The binder covers a patch of FeoA, an iron transport protein from Bacillales, where a helix lies beside a set of strands. Hydrophobic and charged side chains mingle across this surface, and the binder, an antibody Fv, meets them with its CDR loops.

Target sequence: MILTDIHAGQKARITNTNMMSELVQRRLLDFGIMEGTLIKIKRILPLGGPIAIEAEGQLIGIRRCDAKMMRVEIV

Starting design: VH: QVQLVQSGAEVKKPGASVKVSCKASGYDIRFGLMHWVRQAPGQGLEWMGYINPVNRRTKYNEKFRGKATMTSDTSASTAYMELSSLRSDDTAVYYCARDDFTGYSLAYWGQGTTVTVSS VL: DIVMTQSPSTLSASVGDRVTITCKASQDIEDVLAWYQQKPGKAPKLLISDADSLESGVPSRFSGSGSGTEFTLTISSLQPDDFATYFCQQYHGYPYTFGQGTKLEIK

Predicted starting complex, target first:
């Protein structure tokens, strides 16, 4: 499933980031976030706003267009 | 609303150091990276590097490695940049800036801190 | 380092004019480019990210285009508030680099 399938408050594991743009992949790595990282959906901002996730003690905003390219599984 | 408020102007002598602060409000400083950008008088903009405020990882423009030291205090919602061994060509306005939470473009900027190095 | 070269360095124009500012990268940077406006004594203001994505609150008369090595910022009908210095910036590779700036002056 993709990150946009997950609801606020749910936890997931990142399974694949390869379809994401190189810039987004680099940003995730700058935060230490990669395939296998556990995430929690904190907030889904309205009106097409970004998805706020918590991972590795950090809060990160992911644009919805980028979130559609991140594969995850519910844990 | 997101705001970045920097410490006030500094006048220093050659050989001294200065520590510029950048206090974030209106968002959680754990979102995104804090960048520092320099602008010498009448000149363009130079990217100095960034710090990840959570894990404290830094990336420096090699031009400023050894000159600038970036740190953060997440509990105070503040990032710092220290310049060491000041020279007259370090005279500039120093900005903190951060992305819009989703990319590396610099959406939010501090007001700038003028550092003047004169003998 | 990726060198960003803007043209022209100075541009004189009148209110109502359509202006175009060009930015050239020394290597392919895809669409990973931003445009900033800076007025004297003020911090830069982000106008456009990812070559063509207009930032919230920025007037629609501003637009960006380009990919690869050549990029443009266009102002479709100049307003008095638009006289400023404009910078492009690549964030495709480290170090991030800015163009030298284009000063847009009233004619």
């Amino acid at each position: 499933m993709i990150l946009t399938d997950i609801h606020a408050g749910q936890k997931a594991r990142i399974t694949n980031t390869n379809m994401m743009s190189e810039l987004v992949q680099r940003r995730l790595l700058d935060f230490g976030i990669m395939e296998g990282t556990l995430i929690k959906i904190k907030r889904i901002l309205p009106l097409g706003g970004p998805i706020a996730i918590e991972a590795e003690g950090q809060l990160i905003g992911i644009r919805r267009c980028d979130a559609k390219m991140m594969r995850v599984e519910i844990v | 609303q997101v705001q970045l408020v920097q410490s006030g102007a500094e006048v220093k002598k050659p050989g001294a150091s200065v520590k510029v602060s950048c206090k974030a409000s209106g968002y959680d400083i754990r979102f995104g990276l804090m960048h520092w950008v320099r602008q010498a008088p009448g000149q363009g903009l130079e990217w100095m590097g960034y710090i990840n405020p959570v894990n404290r990882r830094t990336k420096y423009n090699e031009k400023f490695r050894g000159k600038a030291t970036m740190t953060s205090d997440t509990s105070a919602s503040t990032a710092y940049m220290e310049l060491s061994s000041l020279r007259s060509d370090d005279t500039a306005v120093y900005y903190c800036a951060r992305d819009d939470f989703t990319g590396y473009s610099l959406a939010y900027w501090g007001q700038g801190t003028t550092v003047t190095v004169s003998s | 380092d990726i060198v960003m070269t803007q043209s022209p360095s100075t541009l004189s124009a009148s209110v109502g004019d359509r202006v175009t500012i060009t930015c050239k990268a020394s290597q392919d940077i895809e669409d990973v480019l931003a445009w900033y406006q800076q007025k004297p004594g003020k911090a830069p203001k982000l106008l456009i990210s990812d070559a063509d994505s207009l930032e919230s609150g920025v007037p629609s008369r501003f637009s960006g285009s380009g990919s690869g090595t050549e990029f443009t910022l266009t102002i479709s009908s100049l307003q008095p508030d638009d006289f400023a210095t404009y910078f492009c910036q690549q964030y495709h590779g480290y170090p991030y680099t800015f163009g030298q700036g284009t000063k847009l002056e009233i004619k």

Every effect on binding described here, like every structure, comes from computation rather than experiment. Binder residues are marked HC (heavy chain) or LC (light chain), and unmarked residues belong to the target. Numbering runs sequentially along each chain. Each step is compared with the working design, the best one so far.

Q: HC N52, in CDR-H2, hydrogen-bonds to target Q58. What's the binding verdict on HC N52H?

A: Unfavorable: weaker predicted binding, so the substitution is dropped. The variant cannot be placed reliably on the target, but a bulkier ring may be unable to reproduce the amide's hydrogen bond.

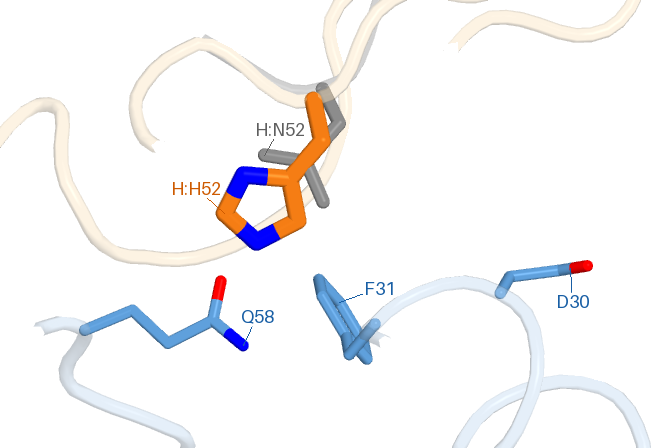
HC N52H beside target D30, F31 and Q58, with the old side chain gray, the new one orange and target residues blue. These views use one predicted model apiece and draw its polar contacts as dashes; only those that persist from model to model count as bonds in the text.

Q: HC R30, in CDR-H1, rests against target L59. Does HC R30N leave affinity intact?

A: Yes, predicted affinity is about the same, and the working design stays as it is. Asparagine only brushes G57, Q58 and L59, suggesting that the arginine's packing contributes little.

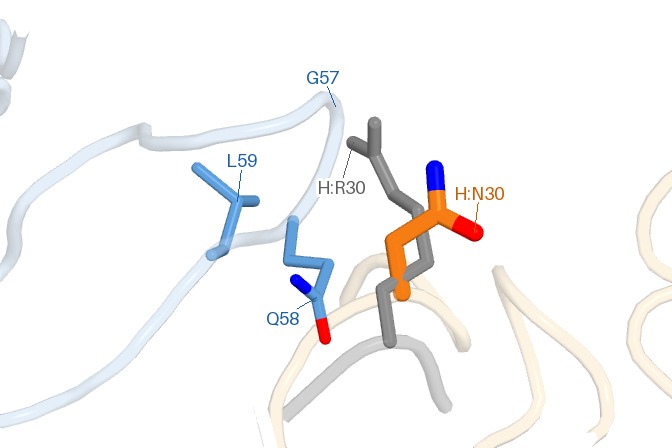
HC R30N with target G57, Q58 and L59.

Q: HC N55, in CDR-H2, grazes target D30, F31 and Q58. Is binding preserved, improved, or reduced following HC N55L?

A: Improved, in the prediction, and the substitution joins the working design. Leucine settles against Q58, probably giving closer packing where the small amide made only loose contact.

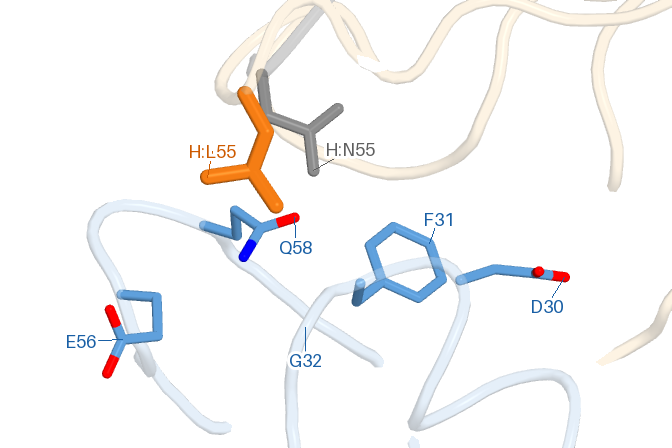
HC N55L with target D30, F31, E56 and Q58.

Q: HC F31, in CDR-H1, lies against target L59 and I60, while HC D99, in CDR-H3, currently has no stable partner. What's the verdict on HC F31Y/D99W?

A: Unfavorable: binding is predicted to weaken, and neither is kept. The tryptophan reaches target F31, but the tyrosine holds only L59, and HC R30 loses a salt bridge to E54. A hydroxyl may suit this hydrophobic patch poorly, or the tryptophan may crowd the loops.

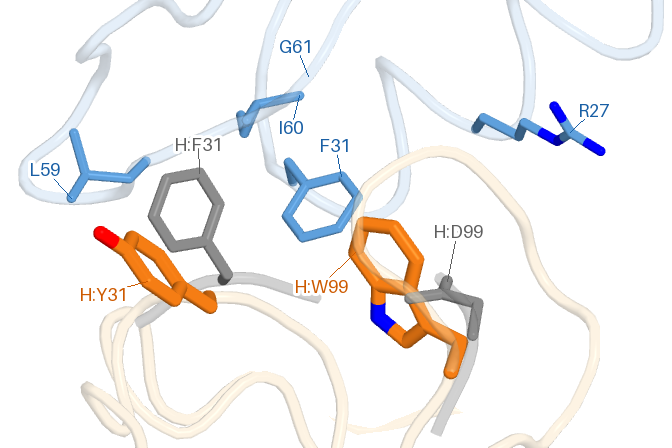
HC F31Y/D99W with target R27, F31, L59 and I60.

Q: HC L55 packs against target Q58, and LC Y96, in CDR-L3, lightly touches R26. Does HC L55R/LC Y96E leave affinity intact?

A: No, predicted affinity drops sharply, and the pair is discarded. There is no dependable model of the complex to explain why. Both substitutions put a charge in place of an uncharged interface residue, and either could be responsible.

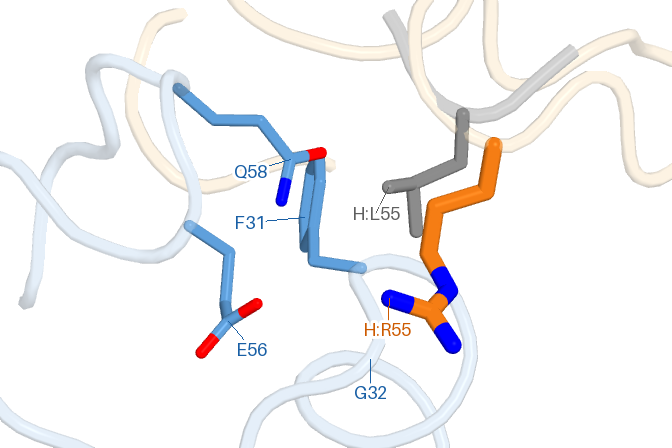
HC L55R with target F31, G32, E56 and Q58.

Q: HC L55 still rests on target Q58, and HC G103, in CDR-H3, hydrogen-bonds to R27 through its backbone. Is binding preserved, improved, or reduced following HC L55H/G103W?

A: Reduced, as computed, so the working design stands. The histidine bonds to the E56 backbone, and the tryptophan presses on target R27, L28, F31, I60 and I62. However, the links from HC R30 to E54 and from LC Y91 to R26 disappear. The added bulk may displace the binder enough to outweigh the new packing.

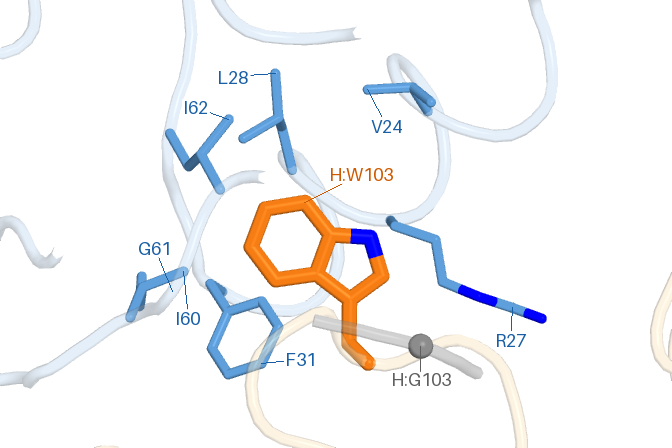
HC G103W with target R27, L28, F31, I60 and I62.

Q: HC T102, in CDR-H3, sits against target P50 and R63. What's the binding verdict on HC T102D?

A: Favorable: stronger predicted binding, and it is carried forward. Aspartate keeps both contacts, adds G61 and makes a backbone hydrogen bond to R63, while neighboring HC F101 gains I60. A negative charge plausibly suits a site next to arginine.

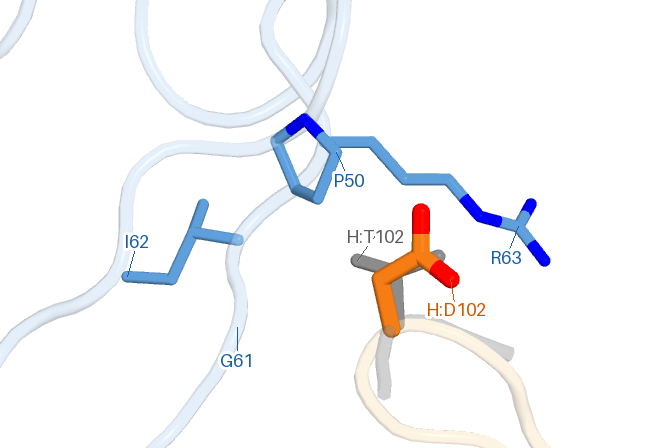
HC T102D with target P50, G61, I62 and R63.

Q: In CDR-L1, LC E30 has no lasting target contact and LC V32 leans on L23. Does LC E30K/V32A leave affinity intact?

A: No, predicted affinity actually increases, and both are kept. The contacts do not explain this: lysine finds no steady partner, alanine hardly reaches L23, and a salt bridge from HC D99 to R27, which comes and goes between models, is lost. Neither substitution can be credited alone.

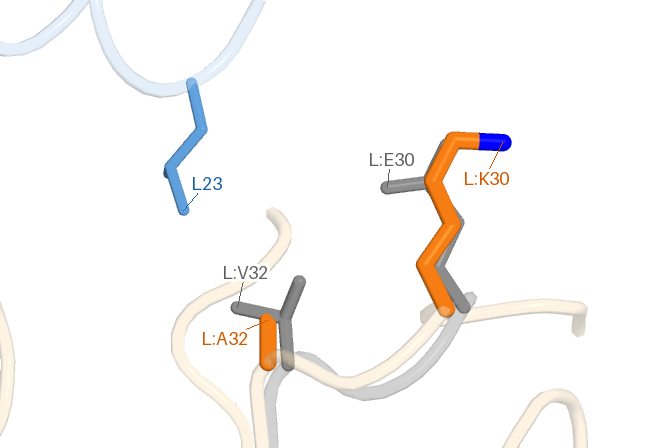
LC E30K/V32A with target L23.

Q: HC G32, in CDR-H1, skims target F31 and L59. Is binding preserved, improved, or reduced following HC G32L?

A: Reduced, by prediction, so glycine stays. Leucine only grazes target R27 and F31, although HC F31 gains Q58 and the HC D99 salt bridge returns. These contacts give no clear cause, but the loop may need glycine's small size or flexibility.

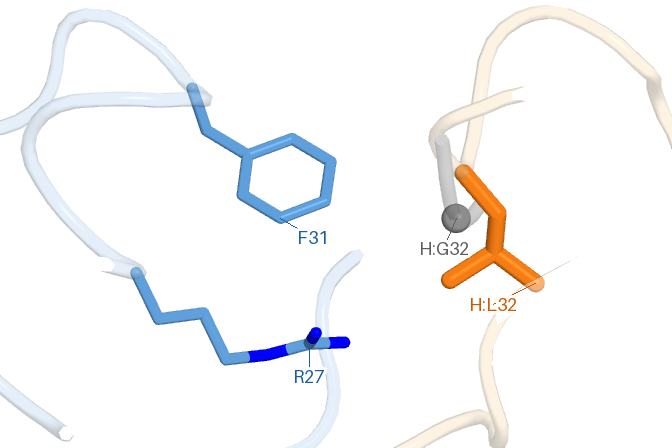
HC G32L with target R27 and F31.

Q: HC Y104, in CDR-H3, lies across target L23 and R27. What's the verdict on HC Y104F?

A: Indifferent: no real change in predicted binding, and tyrosine remains. Phenylalanine keeps both contacts and adds V24, which suggests that the ring matters more than its hydroxyl.

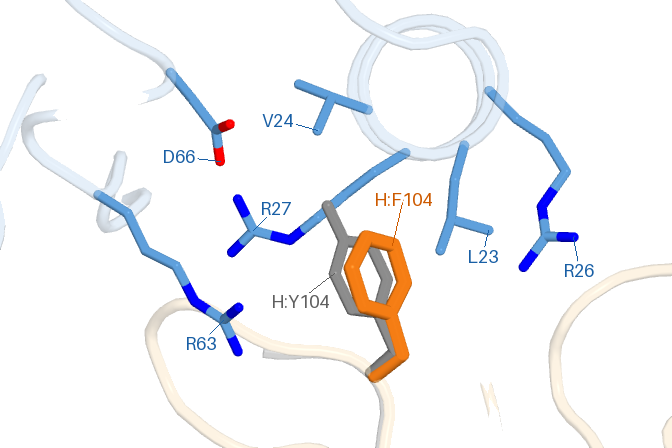
HC Y104F with target L23, V24 and R27.

Q: HC L55 contacts target Q58, while LC A32 scarcely reaches L23. Does HC L55N/LC A32L leave affinity intact?

A: No, computed affinity falls steeply, and neither is adopted. LC L32 packs against L23, but HC N55 gives up Q58 and LC Y96 loses a hydrogen bond to R26. Undoing the earlier gain at HC 55 probably contributes, though the larger light-chain residue may also cost something.

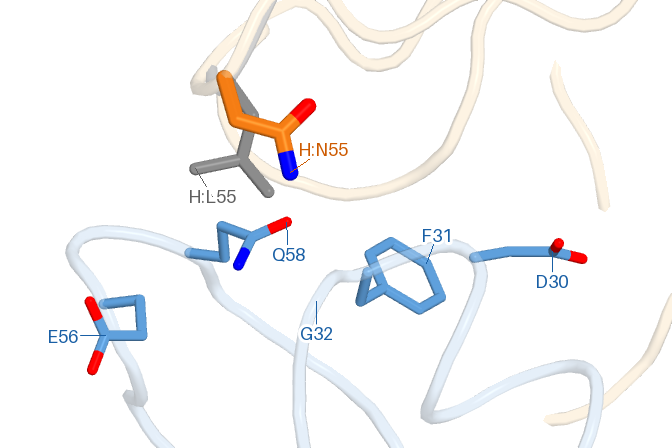
HC L55N with target D30, F31, G32 and Q58.

Q: HC L33, in CDR-H1, touches target D30 and F31, and HC Y104 covers L23 and R27. Is binding preserved, improved, or reduced following HC L33V/Y104A?

A: Greatly reduced, in the prediction, and the pair is set aside. The variant's position on the target is uncertain. Both substitutions shorten side chains that rest on the helix, so lost packing is a reasonable guess.

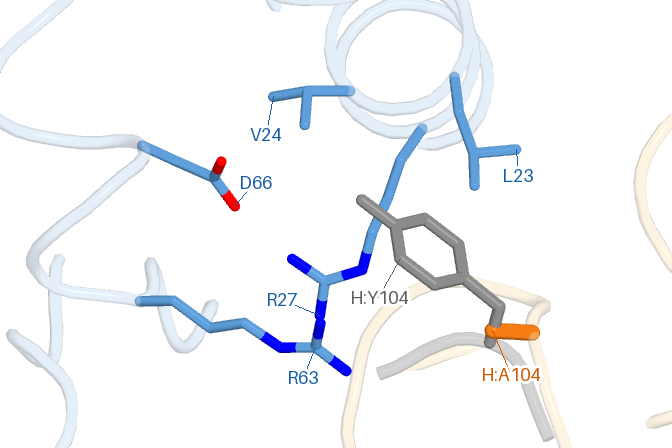
HC Y104A, laid onto the earlier design's pose, with target L23, V24 and R27.

Q: HC D99 now makes only slight contact with target F31. What's the binding verdict on HC D99E?

A: Unfavorable: far weaker predicted binding, so aspartate stays. Glutamate forms a salt bridge with R27, but LC Y94 loses both its hydrogen bond and its packing with D30. The longer side chain may shift the binder along the helix, trading a valuable contact for a lesser one.

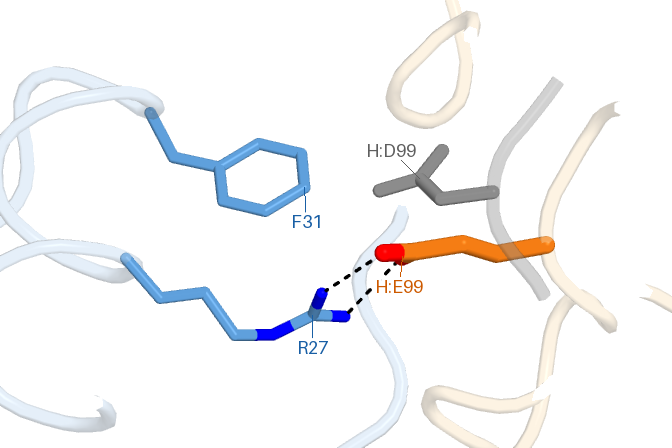
HC D99E with target R27 and F31.

Q: HC L55 meets target Q58, and LC Y94, in CDR-L3, packs against R26 and D30 while hydrogen-bonding to D30. Does HC L55Q/LC Y94F leave affinity intact?

A: No, modelled affinity drops a long way, and both are rejected. Glutamine swaps the Q58 packing for a bond to the backbone of target F31. Phenylalanine, lacking the hydroxyl, keeps R26 but loses D30, and HC D102 no longer bonds to R63. Any of these losses could contribute.

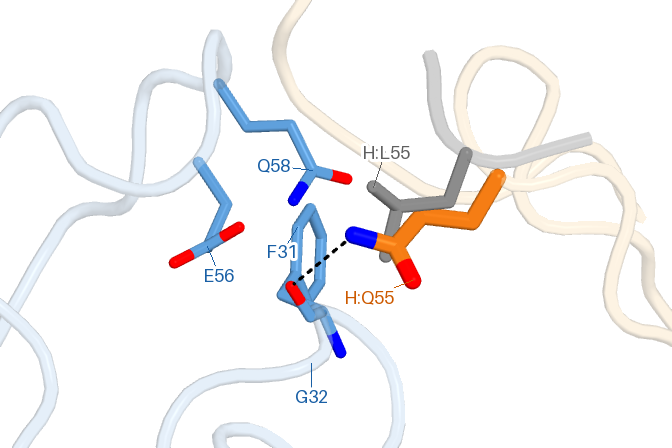
HC L55Q with target F31, G32, E56 and Q58.

Q: HC V54, in CDR-H2, rests on target G57 and Q58. Is binding preserved, improved, or reduced following HC V54A?

A: Preserved, as predicted, and the working design keeps valine. Alanine still reaches Q58, so a small side chain seems sufficient here.

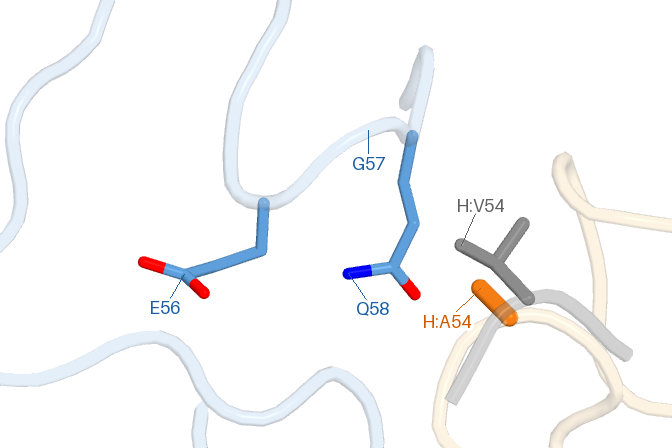
HC V54A with target E56, G57 and Q58.

Q: HC R30 forms a salt bridge with target E54, and LC G93, in CDR-L3, brushes R26. What's the verdict on HC R30G/LC G93K?

A: Favorable: stronger binding is predicted, and both enter the working design. The salt bridge is gone, glycine only skims L59, and lysine only skims R26, so the contacts leave the gain unexplained. Loop shape may be involved, but this step cannot separate the two substitutions.

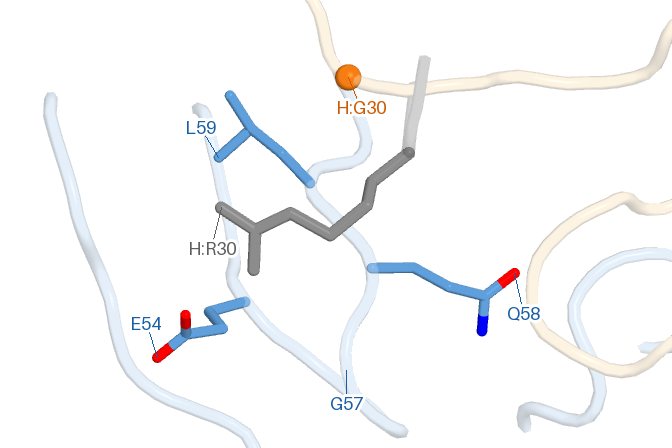
HC R30G with target E54, G57, Q58 and L59.

Q: LC Y94 holds target R26 and D30, and LC Y96 hydrogen-bonds to R26. Does LC Y94N/Y96W leave affinity intact?

A: No, predicted affinity is much lower, and both tyrosines stay. Asparagine makes no stable contact, tryptophan merely grazes R26, and LC Y91 loses its backbone bond to R26. Together the substitutions appear to loosen this loop's hold on the helix.

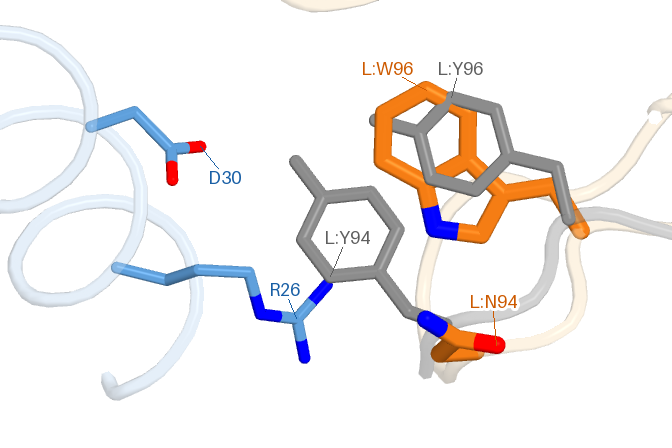
LC Y94N/Y96W with target R26 and D30.

The best design overall carries HC R30G/N55L/T102D and LC E30K/V32A/G93K. It is predicted to bind far better than the start, and its interface is modelled with confidence.

Final design: VH: QVQLVQSGAEVKKPGASVKVSCKASGYDIGFGLMHWVRQAPGQGLEWMGYINPVLRRTKYNEKFRGKATMTSDTSASTAYMELSSLRSDDTAVYYCARDDFDGYSLAYWGQGTTVTVSS VL: DIVMTQSPSTLSASVGDRVTITCKASQDIKDALAWYQQKPGKAPKLLISDADSLESGVPSRFSGSGSGTEFTLTISSLQPDDFATYFCQQYHKYPYTFGQGTKLEIK

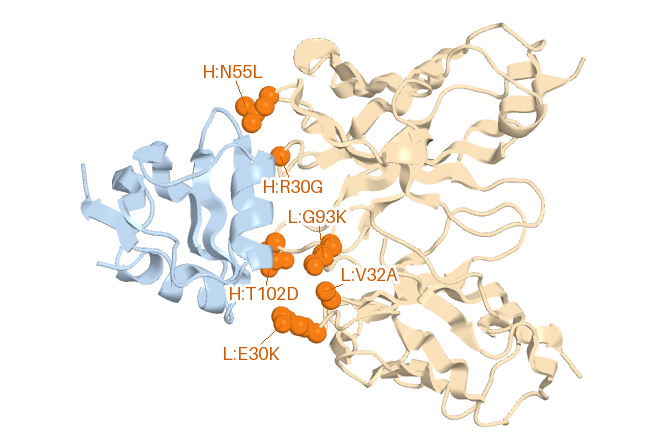
The whole final complex, with the target pale blue, the binder pale orange and side chains that differ from the start as orange spheres.

Along the target's helix, the predictions favor aromatic side chains, several of them also making hydrogen bonds. HC Y50 and LC Y94 bond to D30, while LC Y96 and the backbones of LC Y91 and LC H92 bond to R26. HC 104 covers L23 and R27 about equally well with tyrosine or phenylalanine, and HC L33 packs against target D30 and F31.

Toward the strands, they favor asparagine at HC 52 to bond with Q58, and leucine at HC 55 to pack against target F31 and Q58. HC F101 lies across P50, A52, L59 and I60 and pairs its backbone with G61, while the acidic HC D102 and LC D50 meet R63.

The predictions argue against larger residues at HC 32, HC 52 and HC 99. Less certainly, because those substitutions came in pairs, they also disfavor polar residues at HC 55, bulk at HC 103, trimming HC L33 and HC Y104, and replacing LC Y94 or LC Y96. A new salt bridge or a broader contact is no assurance of better predicted binding, especially when it costs the hydrogen bonds to target R26 and D30.